Reshaping a nanobody against a VOC family protein

A tryptophan on a helix offers its broad indole ring at this binding site, which belongs to a VOC family protein from Rhodospirillales. Every structure and outcome here is computed, and none is measured.

Target sequence: MALTQKVSTHLWFDDGAEEAARFYTSLLPNSRIESVLQFDRAKNLYGVVFILAGQEYRALNAGPMFKLNQAVSLWVKCDDQAEIDRIWDAILKNGGKEQACGWVQDKWGLCWQVIPTALEKMLGGPDEAARNRVLQAVWGMIKLDIAKLEDAYRGAAA

Starting nanobody sequence: EVQLVESGGGLVQPGGSLTLSCAASGFTYDNYVDAWYRQAPGKKRELVAGISSSGTTKYMDSVKGRFTISRDNAKNSVYLQMNSLRAEDTAVYYCARFPLDLRLGIGGPASWGQGTLVTVSS

The predicted pose of the binder on its target:
Amino acid sequence: MALTQKVSTHLWFDDGAEEAARFYTSLLPNSRIESVLQFDRAKNLYGVVFILAGQEYRALNAGPMFKLNQAVSLWVKCDDQAEIDRIWDAILKNGGKEQACGWVQDKWGLCWQVIPTALEKMLGGPDEAARNRVLQAVWGMIKLDIAKLEDAYRGAAA
Amino acid sequence: EVQLVESGGGLVQPGGSLTLSCAASGFTYDNYVDAWYRQAPGKKRELVAGISSSGTTKYMDSVKGRFTISRDNAKNSVYLQMNSLRAEDTAVYYCARFPLDLRLGIGGPASWGQGTLVTVSS
Repeated sequence: MALTQKVSTHLWFDDGAEEAARFYTSLLPNSRIESVLQFDRAKNLYGVVFILAGQEYRALNAGPMFKLNQAVSLWVKCDDQAEIDRIWDAILKNGGKEQACGWVQDKWGLCWQVIPTALEKMLGGPDEAARNRVLQAVWGMIKLDIAKLEDAYRGAAA
Repeated sequence: EVQLVESGGGLVQPGGSLTLSCAASGFTYDNYVDAWYRQAPGKKRELVAGISSSGTTKYMDSVKGRFTISRDNAKNSVYLQMNSLRAEDTAVYYCARFPLDLRLGIGGPASWGQGTLVTVSS
């Protein structure tokens, strides 16, 4: 029996909402465009319904009244460094901008946190000193590097 | 809206000094980091120095002992004093302020401005 999603995320775009949705759905598994809904062709006003990693999203192409910003971000749980690198580099190649601590902003202003699942495990452990070393390592990174985070957790370079 | 304005870049001879300034406005997060990054042509952008709201500092190894980051809370400004400059310090320097929230695990976003160019000519 399929579950009905009661909540979907709606994103306002100045322009390029369909291009954005196609880009996003190319980055993650279980993703696809569901529909493109034309509301007013003369004003380039339309909507896109898409699935991103199994969750429904809606994008509205409606001009510059509102801008995407850091108040909303996608937290991407990455399994390994290759996945981090692939997603990060794809966002940059498509006109994105690096921020800090695993944050990257795409060319439409949507923010992404490209985060290894290993980091959550390190920060959730009982060793306060190791957690603090890992947080200090994160502070110094732009794209996160799992091997360096693991080194910080173990204290190997100390 | 958060605004960060970098200044103080320029042309300097090896061994010289510069002070970079970053004036911030519109940001009122209690747990944050102010940081300077740099990007040389063909290189990745990298952290140069950072200072947390509690005063903890971090420096990349190649600048330790030569660069000092400081903050003036009354002026909401962050400074990078660069001494003993070398040709390899040539880059566009960017300031950033981003929140840290340990309960959420990860630091936060920064919007990059135009940066300020530092050229160390040999």

Numbering runs sequentially along each chain, without an antibody scheme. That tryptophan is target Trp139, initially surrounded by the binder's Val33 in CDR1, Ser52, Thr56 and Lys58 in CDR2, and Phe98 in CDR3. Further along CDR3, Ile106 meets a hydrophobic patch of target Trp75, Ile115 and Leu119. Each trial mutates the best binder so far, called the incumbent, and is judged against it.

1. Consider Val33Thr, Thr56Asn and Gly105Asp, which together are predicted to worsen binding. In the incumbent, Val33 and Thr56 rest against target Trp139, while Gly105 in CDR3 grazes target Leu135. The variant cannot be placed reliably, so its contacts are unknown, but added polarity may suit these hydrophobic neighbors poorly.

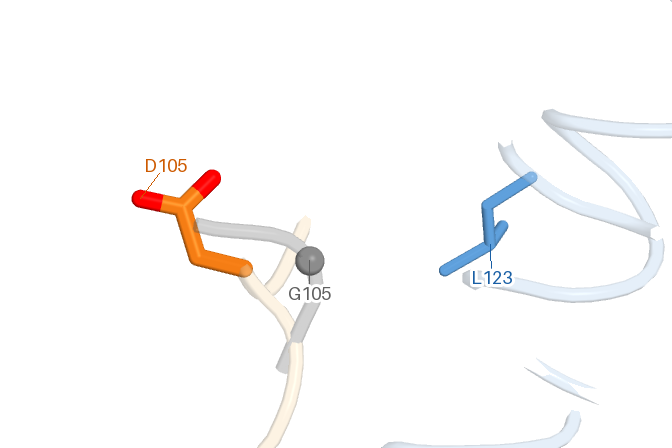
Gly105Asp near target Leu123, with the old residue in gray, the new in orange and the target's residues in blue. The close-ups each come from a single predicted structure, whose polar contacts are dashed; the discussion ignores those that don't recur across predictions.

2. Given Gly105Gln, Gly107Thr and Pro109Arg, the variant is expected to fall short of the incumbent in binding. Before these CDR3 mutations, the Gly107 backbone hydrogen-bonds to target Trp103, and Pro109 lies against target Gln70 and Trp103. No dependable bound structure emerges afterward. Replacing glycines and a proline may change the loop's preferred shape.

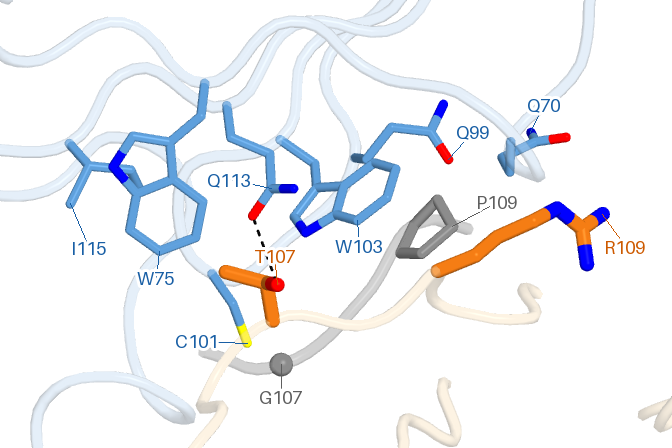
Pro109Arg and Gly107Thr with target Gln70, Cys101 and Trp103.

3. Binding-wise, the variant with Thr56Phe, Ile106Val and Gly107Gln is predicted to be impaired. It enlarges a neighbor of target Trp139, shortens the side chain on the Trp75 patch, and adds a polar group where the backbone meets target Trp103. Its placement is uncertain, so contacts cannot tell which mutation hurts.

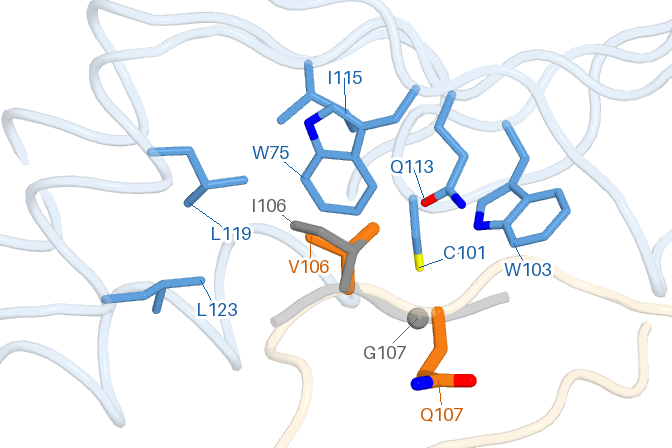
Ile106Val and Gly107Gln with target Trp75, Trp103, Ile115 and Leu119.

4. Val33Trp, Thr56Asn and Gly108Ile in the nanobody: a poorer predicted binder than the incumbent. Val33 and Thr56 already touch target Trp139, and Gly108 in CDR3 skims target Ala100, Cys101 and Trp103. Much larger side chains at 33 and 108 might crowd these surfaces, though there is no trustworthy complex to check.

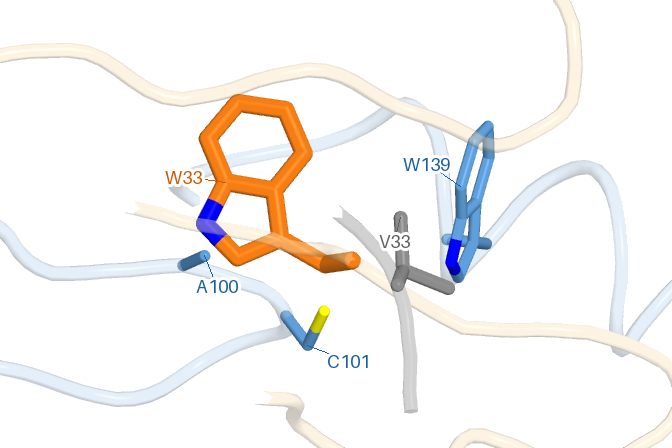
Val33Trp with target Ala100, Cys101 and Trp139.

5. Consider Gly105Lys, Gly108Asn and Pro109Ala, which are expected to weaken binding. Glycines that only brush the target acquire polar side chains, and the proline ring against target Gln70 and Trp103 disappears. The binding mode is unresolved, and a disturbed CDR3 conformation is one possible cause.

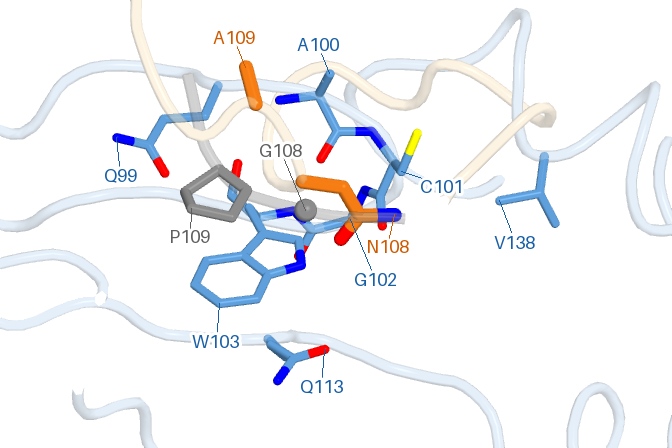
Gly108Asn and Pro109Ala, with the variant laid onto the earlier design's pose, near target Gln99, Cys101 and Trp103.

6. Given Lys58Arg, Pro109Leu and Ser111Arg, the variant is expected to bind less well than the incumbent. Lys58 originally lies along target Trp139 and Gly140, and Pro109 against Gln70 and Trp103, while Ser111 in CDR3 has no consistent partner. With no reliable arrangement for the variant, the cause stays open. The starting design remains the incumbent.

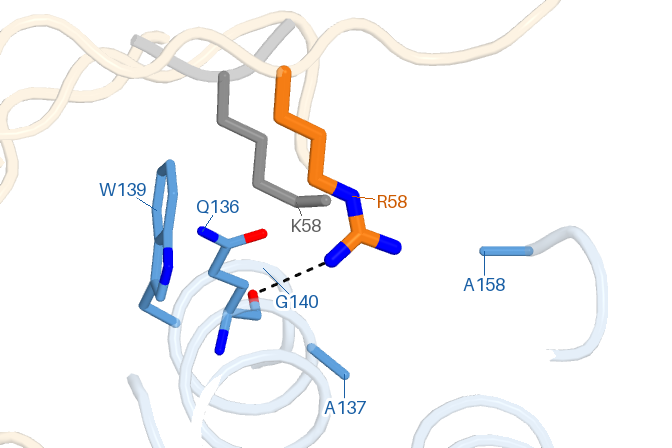
Lys58Arg with target Gln136, Trp139 and Gly140.

7. Binding-wise, the variant with Ser52Asp, Thr56Phe and Gly107Pro is predicted to be greatly improved. Asp52 keeps serine's contact with target Trp139, and Phe56 reaches Gln136 as well as Trp139. Pro107 preserves the backbone hydrogen bond to target Trp103 while adding contacts with Cys101, Val138 and Trp139. Elsewhere, binder Leu100 gains target Leu135, and framework Trp112 hydrogen-bonds to target Gln99. The new rings plausibly enclose the indole more fully, and proline may steady the loop, but no mutation can be credited alone. All three carry forward.

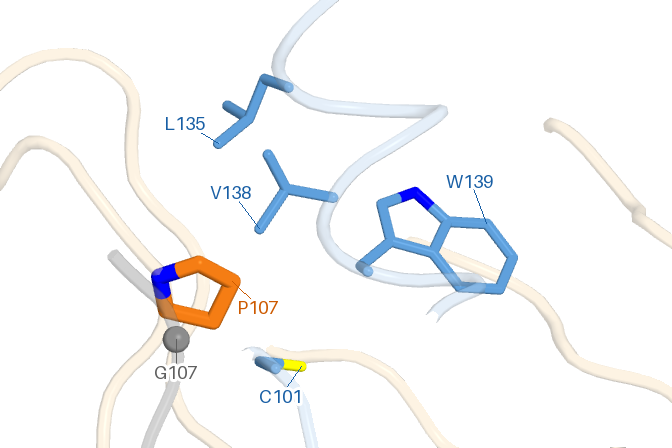
Gly107Pro with target Cys101, Leu135, Val138 and Trp139.

8. Asp52Leu, Phe56Thr and Pro109Phe in the nanobody: a far poorer predicted binder than the incumbent. Leu52 still meets target Trp139, but Thr56 lets go of Gln136 and Trp139. Phe109 loses target Trp103 and only grazes Gln70 and Gln99. New framework contacts, including a hydrogen bond from Tyr37 to the target's Trp139 backbone, apparently cannot compensate.

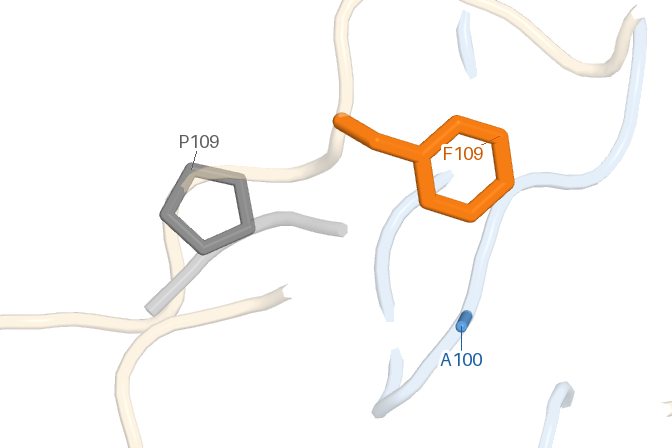
Pro109Phe near target Ala100, with the old binder laid onto the new pose.

9. Consider Phe56Asp, Lys58Arg and Ile106Val, which are predicted to worsen binding sharply. Asp56 disengages, and binder Asp52 also loses target Trp139. Val106 retains target Trp75 but no longer reaches Ile115 or Leu119. Arg58 gains a hydrogen bond to the target's Gln136 backbone, yet the lost hydrophobic coverage seems to matter more.

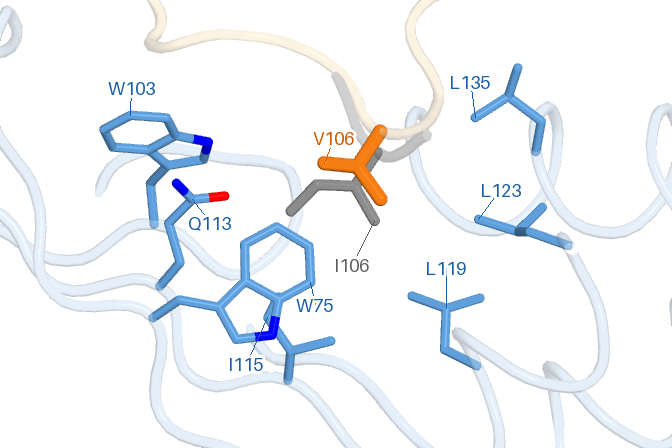
Ile106Val with target Trp75, Ile115, Leu119 and Leu123.

10. Given Asp52Leu, Phe56Thr and Pro107Ala, the variant is expected to trail the incumbent in binding. Leu52 stays on target Trp139, while Thr56 again finds no steady partner. Ala107 keeps target Cys101 and the backbone bond to Trp103 but loses Val138 and Trp139, suggesting that proline's ring fills space a methyl group cannot.

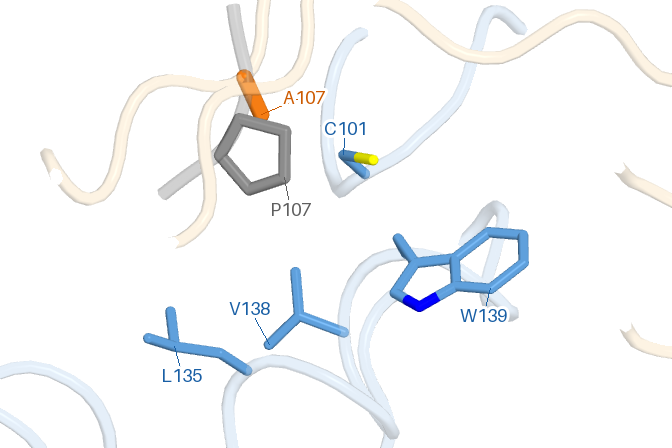
Pro107Ala with target Cys101, Val138 and Trp139.

11. Binding-wise, the variant with Asp52Leu, Leu100Phe and Arg103Glu is modelled as impaired. Leu52 still touches target Trp139, and Phe100 in CDR3 keeps Leu135 and Trp139. Binder position 103 reverses charge but has no lasting contact either way. Other contacts shift in both directions, with Trp112 losing its bond to target Gln99, so there is no clear explanation.

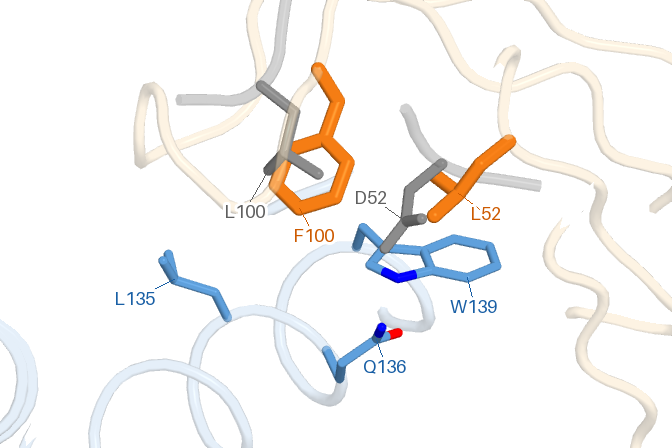
Leu100Phe and Asp52Leu with target Leu135, Gln136 and Trp139.

12. Val33Ile, Leu100His and Pro109Asn in the nanobody: expected to bind much less well than the incumbent. Ile33 keeps target Trp139, as does His100, which however loses Leu135. Asn109 retains target Gln70 and Trp103 and adds Gln99. Polar replacements may cover this surface less favorably, and removing proline may loosen CDR3.

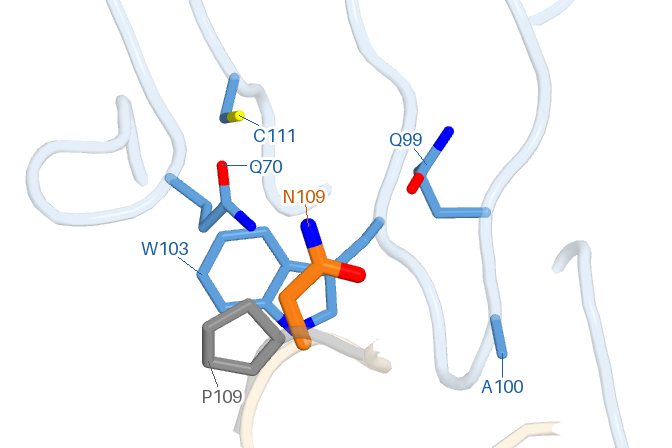
Pro109Asn with target Gln70, Gln99 and Trp103.

13. Consider Asp52Thr, Asp101Glu and Gly105Pro, which greatly weaken predicted binding. Thr52 now only brushes target Trp139, and Glu101 in CDR3 loses a faint contact with Leu135. Pro105 skims target Leu123 and Leu135 just as glycine does. Unmutated binder Leu102 also leaves Leu135, which suggests a shifted loop.

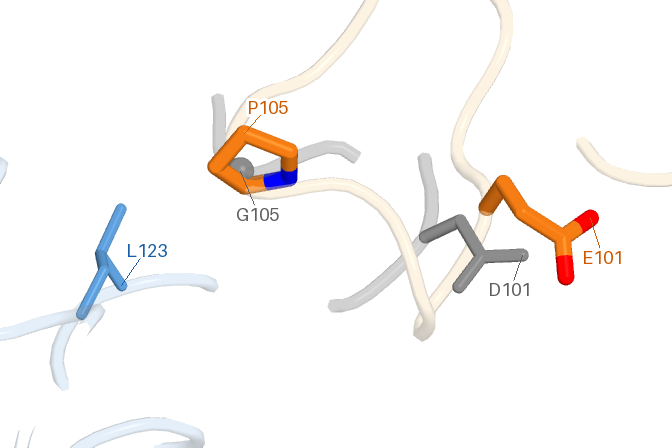
Gly105Pro and Asp101Glu near target Leu123.

14. Given Val33Phe, Leu102Tyr and Gly105Phe, the variant is expected to fall far short of the incumbent in binding. Phe33 keeps target Trp139 and Phe105 settles against Leu123, but Tyr102 in CDR3 loses leucine's hold on Leu135. Binder Lys58 leaves target Trp139 and Gly140, and binder Leu100 leaves Leu135. The combined bulk may displace neighboring side chains.

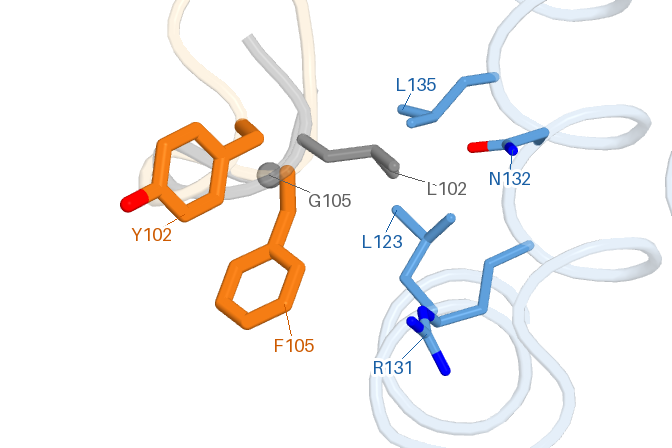
Gly105Phe and Leu102Tyr with target Leu123, Asn132 and Leu135.

15. Binding-wise, the variant with Lys58Gln, Leu100Met and Leu102Tyr is predicted to be improved. Where Leu102 meets only target Leu135, Tyr102 lies along Asn132, Leu135 and Gln136 and hydrogen-bonds to Trp139. A ring bearing a hydroxyl seems suited to this partly polar helix face. Met100 preserves leucine's contacts, while Gln58 keeps target Trp139 and trades Gly140 for a bond to the Gln136 backbone. The same tyrosine finds no partner in trial 14, so its fit probably depends on its neighbors. All three mutations carry forward.

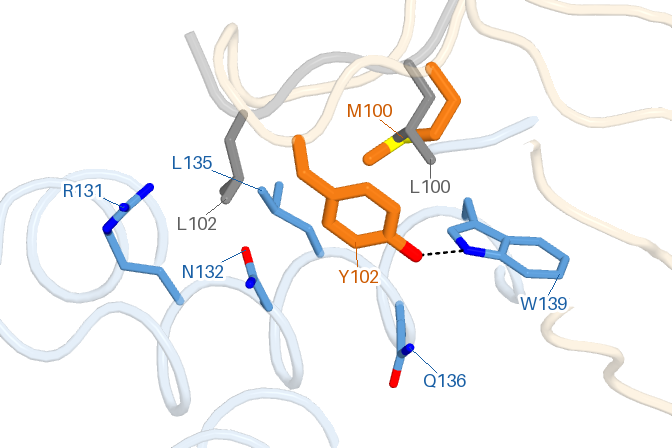
Leu102Tyr and Leu100Met with target Asn132, Leu135, Gln136 and Trp139.

16. Phe98Ile, Ile106Leu and Pro109Lys in the nanobody: a much poorer predicted binder than the incumbent. Ile98 keeps target Cys101 but loses Ala100 and Trp139, and Leu106 misses target Ile115. Lys109 adds target Gln99 and Cys111 to proline's partners, while binder Tyr102 loses Asn132, Gln136 and its bond to Trp139. Side-chain shape appears to matter even where hydrophobic character is conserved.

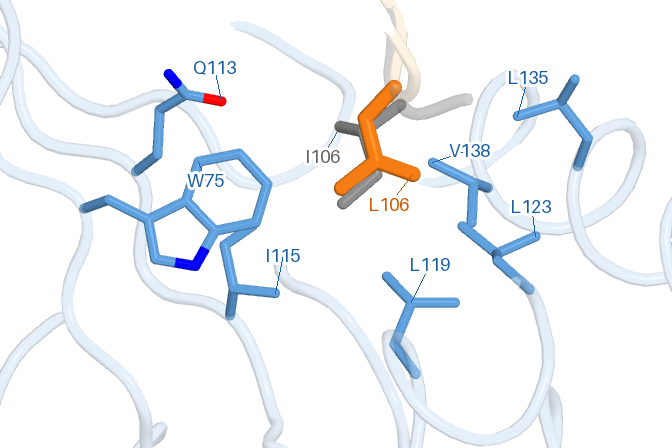
Ile106Leu with target Trp75, Ile115, Leu119 and Leu123.

The best design overall comes from trial 15 and is predicted to bind far better than the start. It carries Ser52Asp, Thr56Phe, Lys58Gln, Leu100Met, Leu102Tyr and Gly107Pro.

Final nanobody sequence: EVQLVESGGGLVQPGGSLTLSCAASGFTYDNYVDAWYRQAPGKKRELVAGIDSSGFTQYMDSVKGRFTISRDNAKNSVYLQMNSLRAEDTAVYYCARFPMDYRLGIPGPASWGQGTLVTVSS

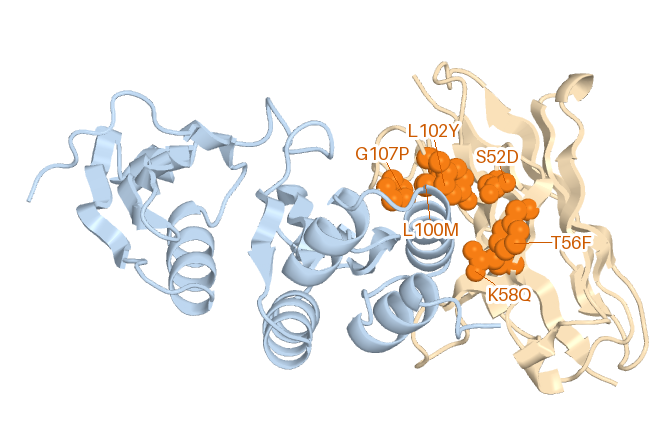
The final complex, with the target in pale blue, the binder in pale orange and side chains that differ from the start as orange spheres.

The predictions favor a binder that encloses target Trp139 with mostly nonpolar side chains: aromatic rings at 56 and 98, proline at 107, compact valine at 33, and methionine or leucine at 100. Asp52 joins this enclosure, though the contacts show no role for its charge. Along the same target helix, binder Tyr102 and Gln58 combine packing with hydrogen bonds. A bond from position 58 to target Gln136 also appears in losing variants, so it is not sufficient alone.

Beyond the helix, the predictions favor isoleucine at binder position 106 for the target's Trp75 patch, a backbone bond from 107 to target Trp103, and proline at 109 against target Gln70 and Trp103. Framework Tyr37, Leu47 and Trp112 meet target Ile142, Gly140 and Gln99, respectively.

The same predictions discourage shrinking the binder's side chains at 56, 98 or 106, replacing Val33 or either CDR3 proline, and adding side chains at Gly105 or Gly108. Because every mutation is tested alongside others, these preferences are inferences from combinations.